# Fitting a nanobody to an acidic, partly oily helix

How does a protein grip a helix whose oily side chains lie among negative charges? Leucine and methionine favor burial, while aspartate and glutamate resist losing their water unless a hydrogen bond or opposite charge compensates. A site on a two-component response regulator from Erythrobacteraceae poses this problem to a nanobody. Every structure here is a computed model, and every effect on binding is a prediction made by evaluating those models.

Target sequence: MKPRILLLEDEPLILMDLELSAEDLGCEPVLATRVDDALDVLEKDHDIAVAVLDFTLPENCNCIPVARELERRAVPYLLHSGDLDRLREAIRSLDAPIIPKPANGRTVIERAIGLIQREPQPT

Starting nanobody: EVQLQASGGGFVQPGGSLRLSCAASGADLSSYPMGWFRQAPGKEREFVSAIRSSSRTRHYYADSVKGRFTISRDNSKNTVYLQMNSLRAEDTATYYCAWLAGSYSALEFDYWGQGTQVTVSS

Predicted complex (target, then binder):
Amino acid sequence: MKPRILLLEDEPLILMDLELSAEDLGCEPVLATRVDDALDVLEKDHDIAVAVLDFTLPENCNCIPVARELERRAVPYLLHSGDLDRLREAIRSLDAPIIPKPANGRTVIERAIGLIQREPQPT
Amino acid sequence: EVQLQASGGGFVQPGGSLRLSCAASGADLSSYPMGWFRQAPGKEREFVSAIRSSSRTRHYYADSVKGRFTISRDNSKNTVYLQMNSLRAEDTATYYCAWLAGSYSALEFDYWGQGTQVTVSS
Repeated sequence: MKPRILLLEDEPLILMDLELSAEDLGCEPVLATRVDDALDVLEKDHDIAVAVLDFTLPENCNCIPVARELERRAVPYLLHSGDLDRLREAIRSLDAPIIPKPANGRTVIERAIGLIQREPQPT
Repeated sequence: EVQLQASGGGFVQPGGSLRLSCAASGADLSSYPMGWFRQAPGKEREFVSAIRSSSRTRHYYADSVKGRFTISRDNSKNTVYLQMNSLRAEDTATYYCAWLAGSYSALEFDYWGQGTQVTVSS
């Protein structure tokens, strides 16, 4: 089964870029464009292996509730945002990798895969 | 060498409809993402819609066109269509089709078709 990757992004072309990159890299993308959609995905899908979270969301929304749910489930995630100065304090509390926008979707997905592909040491 | 020929533009009144076509030659594009972009004078080129095929066909729309525009593809004709309904003055632009030739970012479609002008005015 392909690793399932949650992509929270509201810009359709950026979301398409992430989706294509995820498929090219052997993941099953699960798309969300709003915080509520992402939370609904997490409630229904217990096989999410990693997430890419955008903080650049409309209407003063941020991805913190999604990040907290991922943390509760021990699911790794990274932040992909263009408003790092405005979000600095909130991001500091999350202790997650950050990729500033703009970034190539393949680079973002490779970084996300690296979070789930921490090589187990069978020793 | 891939060539894209966009056509179907024209002058139309608000509320009207147009159907754009993008015929491809030089390669079979059925397995590649294809899209429509538009550019009004003095503005940056913006994304309108994209279509890709995998196990299921996926469609992408800019928020400004959702519910009014429909993208489709006819692989037997190597052609992509954009059905534009309920047209508004802000839809006035040159419309370009493009394809994503490789593993490049979808933010950087490589090959652009020739544009077709859409003018919506009363």

Numbering runs sequentially along each chain, without an antibody scheme. Of the nanobody's three binding loops, CDR2 initially pairs arginines with target Glu19 and Glu23, while CDR3 covers target Leu13, Met16 and Asp17. In its framework, Phe47 rests on target Pro12 and Leu13, and Tyr60 on target Met16 and Glu19.

Each candidate makes replacements in the parent sequence, meaning the best nanobody so far, and is compared with it. Residues belong to the nanobody unless marked as the target's.

## Proline 33 to leucine, serine 103 to threonine

Pro33 in CDR1 grazes target Met16, and Ser103 in CDR3 just reaches target Asp24. Predicted binding is reduced. The candidate has no reliable modelled placement, so contacts cannot explain why, though losing proline's rigidity might unsettle CDR1.

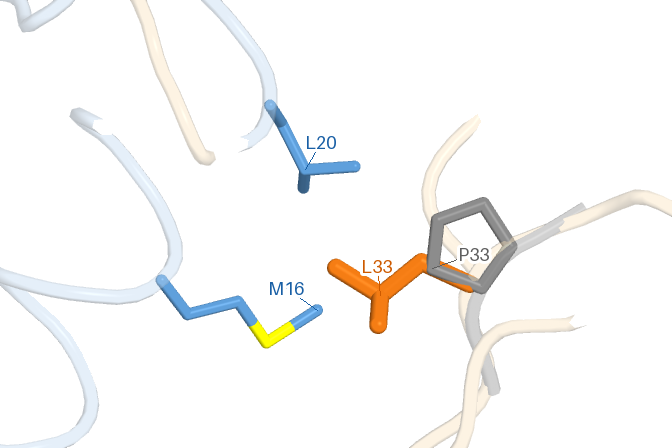
Proline 33 to leucine is laid onto the parent's pose, with the old side chain gray, the new one orange, and target Met16 and Leu20 blue. Each close-up shows one of several predicted models, with close polar atoms joined by dashes; the description keeps to bonds found in a majority of the models.

## Arginine 58 to isoleucine, serine 105 to aspartate, phenylalanine 109 to tyrosine

Arg58 in CDR2 forms salt bridges with target Glu19 and Glu23. In CDR3, Ser105 hydrogen-bonds to target Asp17, and Phe109 lies against target Leu13 and Met16. Together the replacements reduce predicted binding and leave the pose uncertain. Removing salt bridges or bringing a hydroxyl into an oily patch could contribute.

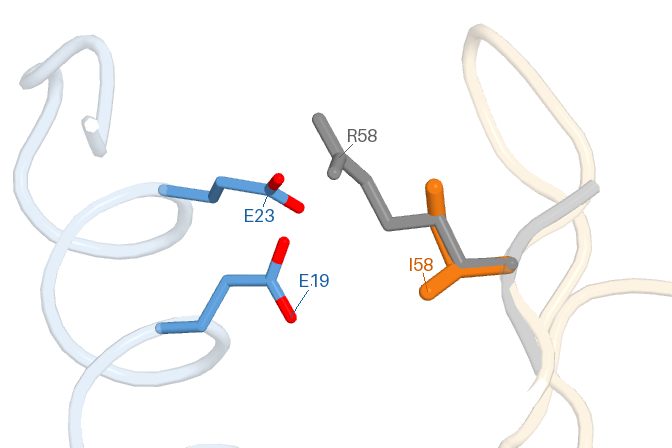
Arginine 58 to isoleucine is overlaid on the parent's pose beside target Glu19 and Glu23.

## Proline 33 to tryptophan, arginine 52 to isoleucine, serine 103 to lysine, serine 105 to histidine

Arg52 in CDR2 meets both chemistries of the helix, leaning on target Leu20 while pairing with target Glu23. Pro33 and Ser103 make glancing contacts, and Ser105 bonds to target Asp17. Predicted binding is greatly reduced, and no dependable pose emerges. Isoleucine cannot keep the salt bridge, and tryptophan may crowd the helix.

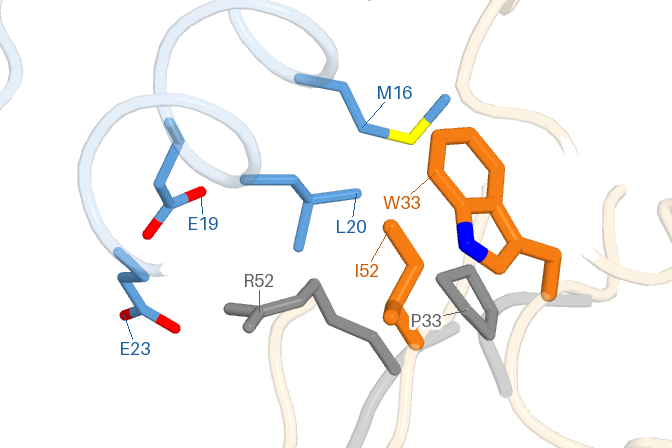
Arginine 52 to isoleucine and proline 33 to tryptophan appear with target Met16, Glu19, Leu20 and Glu23.

## Aspartate 28 to threonine, serine 105 to tyrosine, alanine 106 to valine, leucine 107 to proline

Asp28 in CDR1 has no consistent partner. The three CDR3 residues all meet target Asp17, Ala106 with a backbone hydrogen bond, and Leu107 also covers target Leu13. The candidate shows reduced predicted binding. Its placement is unresolved, but branched valine and rigid proline could reshape the loop.

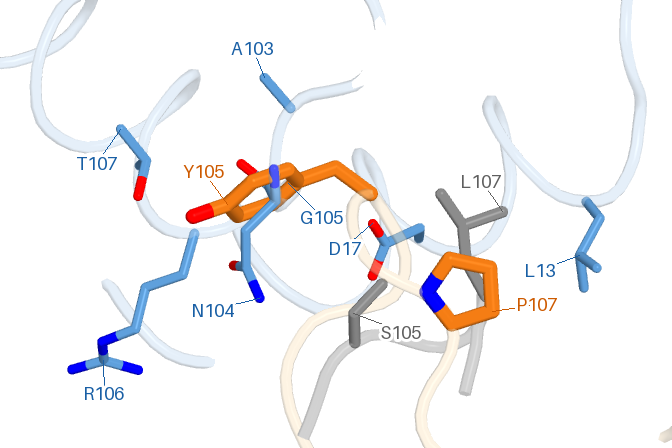
Serine 105 to tyrosine and leucine 107 to proline are superimposed on the parent's pose near target Leu13, Asp17 and Asn104.

## Proline 33 to aspartate, arginine 58 to asparagine, phenylalanine 109 to leucine

Pro33 brushes target Met16, Arg58 pairs with target Glu19 and Glu23, and Phe109 covers target Leu13 and Met16. A large reduction in predicted binding follows, without a trustworthy pose. Adding an acid while removing a positive charge plausibly suits this acidic helix poorly.

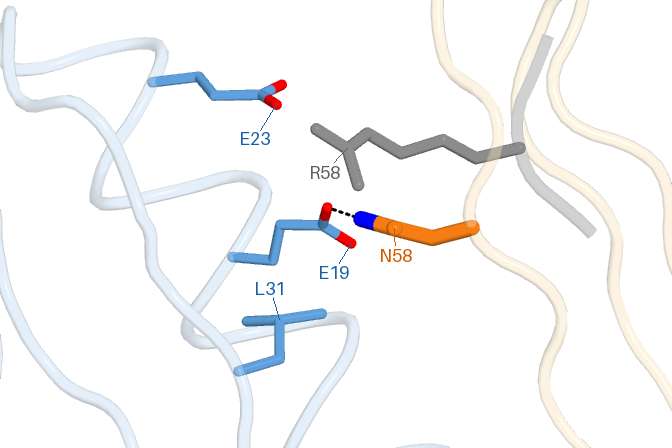
Arginine 58 to asparagine is shown with target Glu19, Glu23 and Leu31.

## Serine 105 to tyrosine, alanine 106 to valine, leucine 107 to proline

These replacements around target Asp17 and Leu13 recur, now with the nanobody's Asp28 intact. Predicted binding is again reduced and the pose uncertain. The CDR3 trio is therefore enough to cause a loss, though its members' effects remain inseparable.

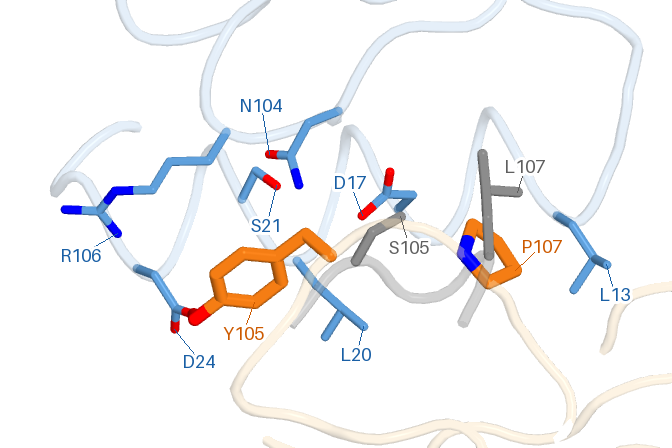
Serine 105 to tyrosine and leucine 107 to proline appear near target Leu13, Asp17 and Leu20.

## Serine 31 to glycine, arginine 58 to phenylalanine, alanine 106 to tyrosine

Ser31 in CDR1 makes no lasting contact, Arg58 bridges target Glu19 and Glu23, and Ala106 holds target Asp17 through its backbone. Predicted binding is improved, and all three replacements enter the parent sequence.

Phe58 now lies against target Leu15 and Leu31, and Tyr106 against target Asp17 and Leu20, while Gly31 stays unengaged. Arg52 gains contact with target Glu19, and Tyr60 with target Leu15. The rings may bury enough oily surface to outweigh the lost salt bridges, which often contribute little when exposed to water. No single replacement can take the credit.

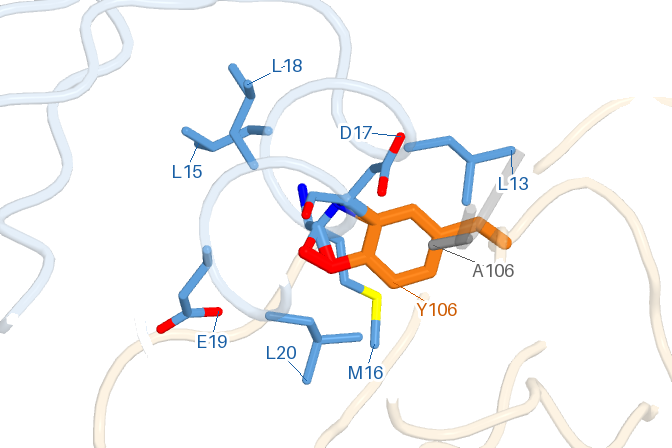
Alanine 106 to tyrosine is shown with target residues including Met16, Asp17 and Leu20.

## Serine 53 to threonine, serine 105 to aspartate, leucine 107 to threonine

In the new parent's model, Ser53 in CDR2 has no persistent target contact, and neither does Ser105 or Leu107. Predicted binding is sharply reduced. With no reliable pose and no clear contact to lose, the cause is unexplained.

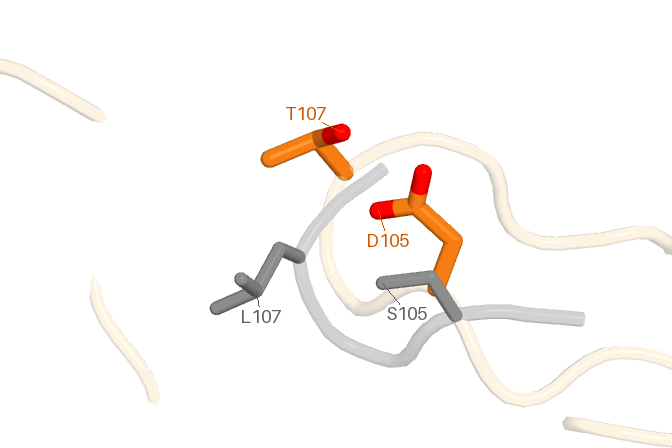
Leucine 107 to threonine and serine 105 to aspartate appear with no target residue close enough to draw.

## Leucine 29 to phenylalanine, phenylalanine 58 to arginine, tyrosine 106 to valine, leucine 107 to proline

Phe58 touches target Leu15 and Leu31, and Tyr106 target Asp17 and Leu20. Leu29 in CDR1 and Leu107 lack steady partners. This combination reduces predicted binding.

Arg58 regains its bridge to target Glu19, but Val106 reaches only target Asp17, and Pro107 merely skims target Leu13. Tyr60 loses target Pro12 and Leu15, although Phe109 gains target Leu13. The restored charge pair apparently does not repay the lost nonpolar contact.

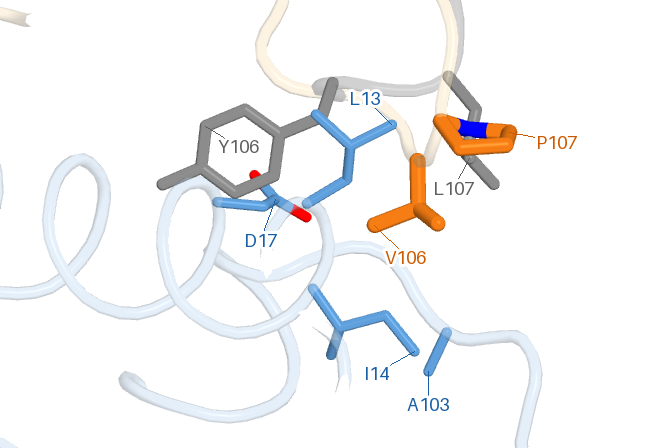
Tyrosine 106 to valine and leucine 107 to proline appear near target Leu13, Ile14 and Asp17, with the parent laid onto the new pose.

## Methionine 34 to threonine, serine 53 to threonine, leucine 100 to asparagine, serine 105 to aspartate

Leu100 in CDR3 lightly touches target Met16, while Met34 in CDR1, Ser53 and Ser105 have no regular contact. The result is improved predicted binding, and all four replacements are carried forward.

Of the new residues, only Asp105 engages, resting on target Asn104 despite the nearby like charge of target Asp17. Tyr106 gains a backbone hydrogen bond to that aspartate, and Phe58 trades target Leu15 for target Glu19. Ala50 loses target Met16, and Arg52 target Glu19. The gain may reflect a reseating of the loops, which these mixed contacts only partly explain.

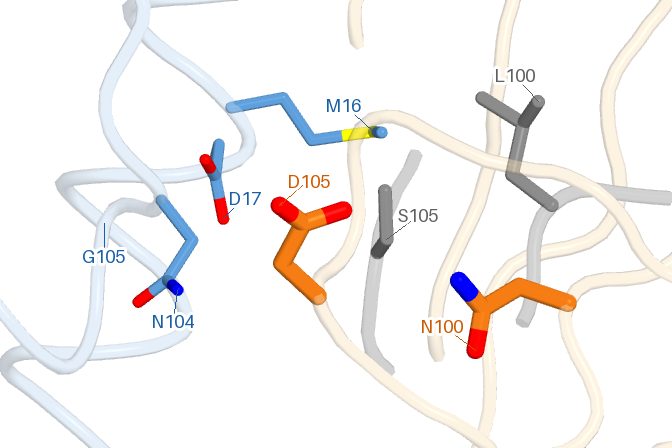
Serine 105 to aspartate and leucine 100 to asparagine are shown with target Met16, Asp17 and Asn104.

## Tyrosine 106 to serine, leucine 107 to asparagine

Tyr106 now spans two helical turns, bonding to target Asp17 through its backbone, covering target Leu20 and hydrogen-bonding to target Asp24. Leu107 contacts target Leu13, Ile14 and Asp17. Predicted binding is greatly reduced.

Ser106 only grazes target Met16 and Asp17, and Asn107 only the latter. New CDR2 contacts, including a hydrogen bond from Ser54 to target Glu23, do not compensate. The two smaller polar residues probably cover too little of the helix.

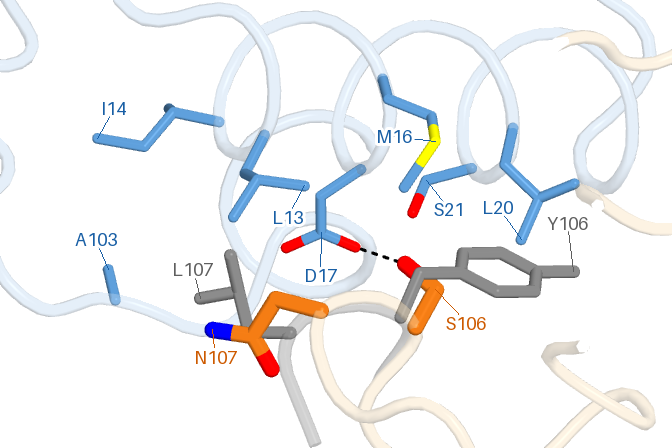
Tyrosine 106 to serine and leucine 107 to asparagine appear with target Leu13, Met16, Asp17 and Leu20.

## Proline 33 to threonine, phenylalanine 58 to tyrosine, tyrosine 106 to glutamate, leucine 107 to valine

Pro33 rests on target Met16, and Phe58 on target Glu19, Leu20 and Glu23. Tyr106 and Leu107 line the helix from target Leu13 to Asp24. Here predicted binding is strongly reduced, with no credible placement. Glutamate between two target aspartates is a plausible cause, though it is not tested alone.

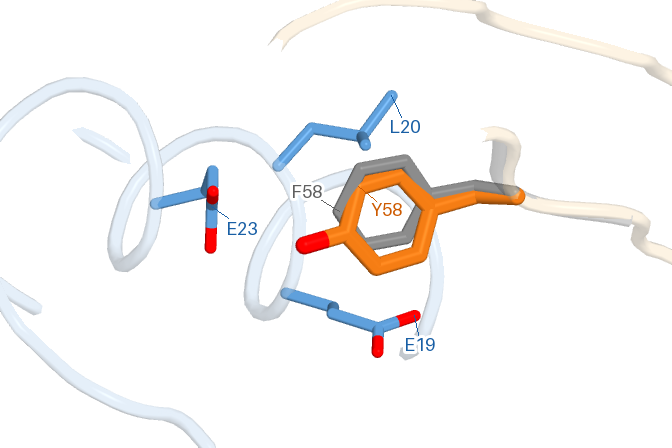
Phenylalanine 58 to tyrosine is laid onto the parent's pose beside target Glu19, Leu20 and Glu23.

## Phenylalanine 58 to leucine, tyrosine 106 to arginine

Both parent rings touch target Leu20 and its neighboring acids. Replacing them greatly reduces predicted binding. Leu58 keeps only target Glu19, and Arg106 only target Asp17, without a salt bridge. Both lose target Leu20, suggesting that added positive charge is no substitute for covering it.

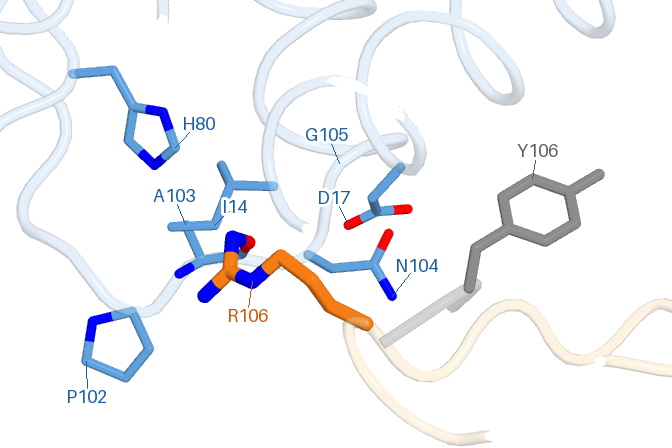
Tyrosine 106 to arginine is shown near target Ile14, Asp17 and Asn104.

## Serine 54 to glycine, leucine 107 to threonine

Ser54 in CDR2 has no stable partner, while Leu107 meets target Leu13, Ile14 and Asp17. Predicted binding is improved, making this candidate the parent sequence.

Thr107 keeps target Leu13 and Asp17, and its methyl and hydroxyl groups may suit that oily and polar boundary. Gly54 stays unengaged, but its flexibility might help Arg56, which now lies against target Glu23. Thr53, Asp105 and Thr107, earlier a losing combination, are now all present, so their effect evidently depends on the surrounding sequence.

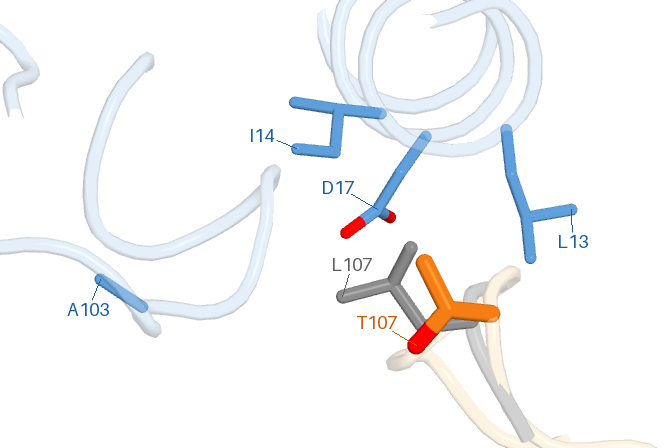
Leucine 107 to threonine appears with target Leu13, Ile14 and Asp17.

## Arginine 52 to asparagine, arginine 56 to lysine, threonine 107 to serine, phenylalanine 109 to proline

Arg52 covers target Leu20 and now pairs with target Asp24, while Arg56 pairs with target Glu23. Thr107 touches target Leu13 and Asp17, and Phe109 target Met16. Predicted binding is heavily reduced and the pose unresolved. Shrinking four contacting side chains probably loosens both loops.

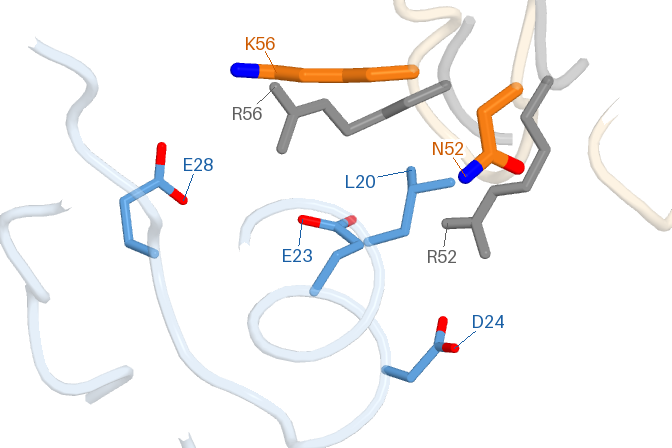
Arginine 52 to asparagine and arginine 56 to lysine are overlaid on the parent's pose near target Leu20, Glu23 and Asp24.

## Proline 33 to asparagine, arginine 56 to lysine, aspartate 105 to serine

Pro33 sits on target Met16 and Leu20, Arg56 on target Glu23, and Asp105 on target Asn104, close to target Asp17. The candidate has greatly reduced predicted binding.

Ser105 exchanges the like-charge approach for a hydrogen bond to target Asp17, but loses target Asn104. Lys56 keeps the salt bridge without the close packing, and Asn33 scarcely reaches proline's partners. Lost packing may outweigh the more comfortable electrostatics.

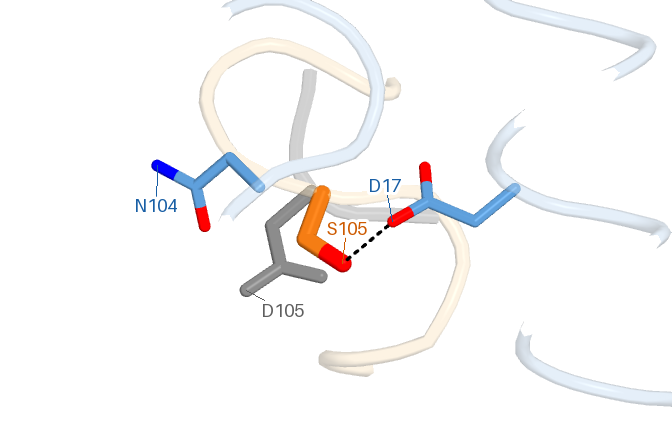
Aspartate 105 to serine is shown with target Asp17 and Asn104.

## The resulting nanobody

The best design is the candidate that adds Gly54 and Thr107. It also inherits Gly31, Thr34, Thr53, Phe58, Asn100, Asp105 and Tyr106. Its predicted binding is greatly improved over the start, and its interface is modelled with confidence.

Final sequence: EVQLQASGGGFVQPGGSLRLSCAASGADLSGYPTGWFRQAPGKEREFVSAIRTGSRTFHYYADSVKGRFTISRDNSKNTVYLQMNSLRAEDTATYYCAWNAGSYDYTEFDYWGQGTQVTVSS

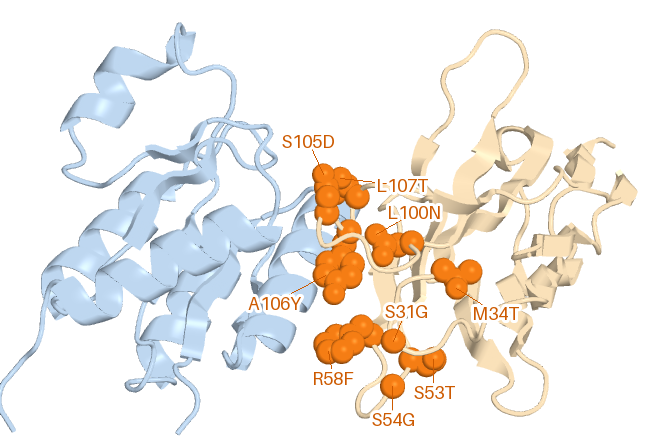
The final complex shows the target in pale blue, the nanobody in pale orange, and side chains that differ from the start as orange spheres.

## What this target wants from a binder

The predictions favor covering the helix's oily stripe with rings: Phe47 over target Pro12 and Leu13, Phe109 over target Met16, Pro33 and Tyr60 over target Met16 and Leu20, and Phe58 and Tyr106 over target Leu20. Tyrosine serves both chemistries, since Tyr60 also hydrogen-bonds to target Glu19, and Tyr106 to target Asp24 and, through its backbone, target Asp17.

At the acidic edge, they favor arginines at 52 and 56, which combine packing with salt bridges to target Asp24 and Glu23. Position 107 accommodates leucine or, in a suitable background, threonine. Tyr104 and Asp105 extend the interface to target Arg106 and Asn104.

They disfavor candidates that replace Pro33, shorten Arg52, strip the rings from 58, 106 or 109, or put proline at 107, although each lesson comes from grouped replacements. Charge matching alone is a poor guide here: the favored designs cover the nonpolar surface and meet the acids with side chains that also pack.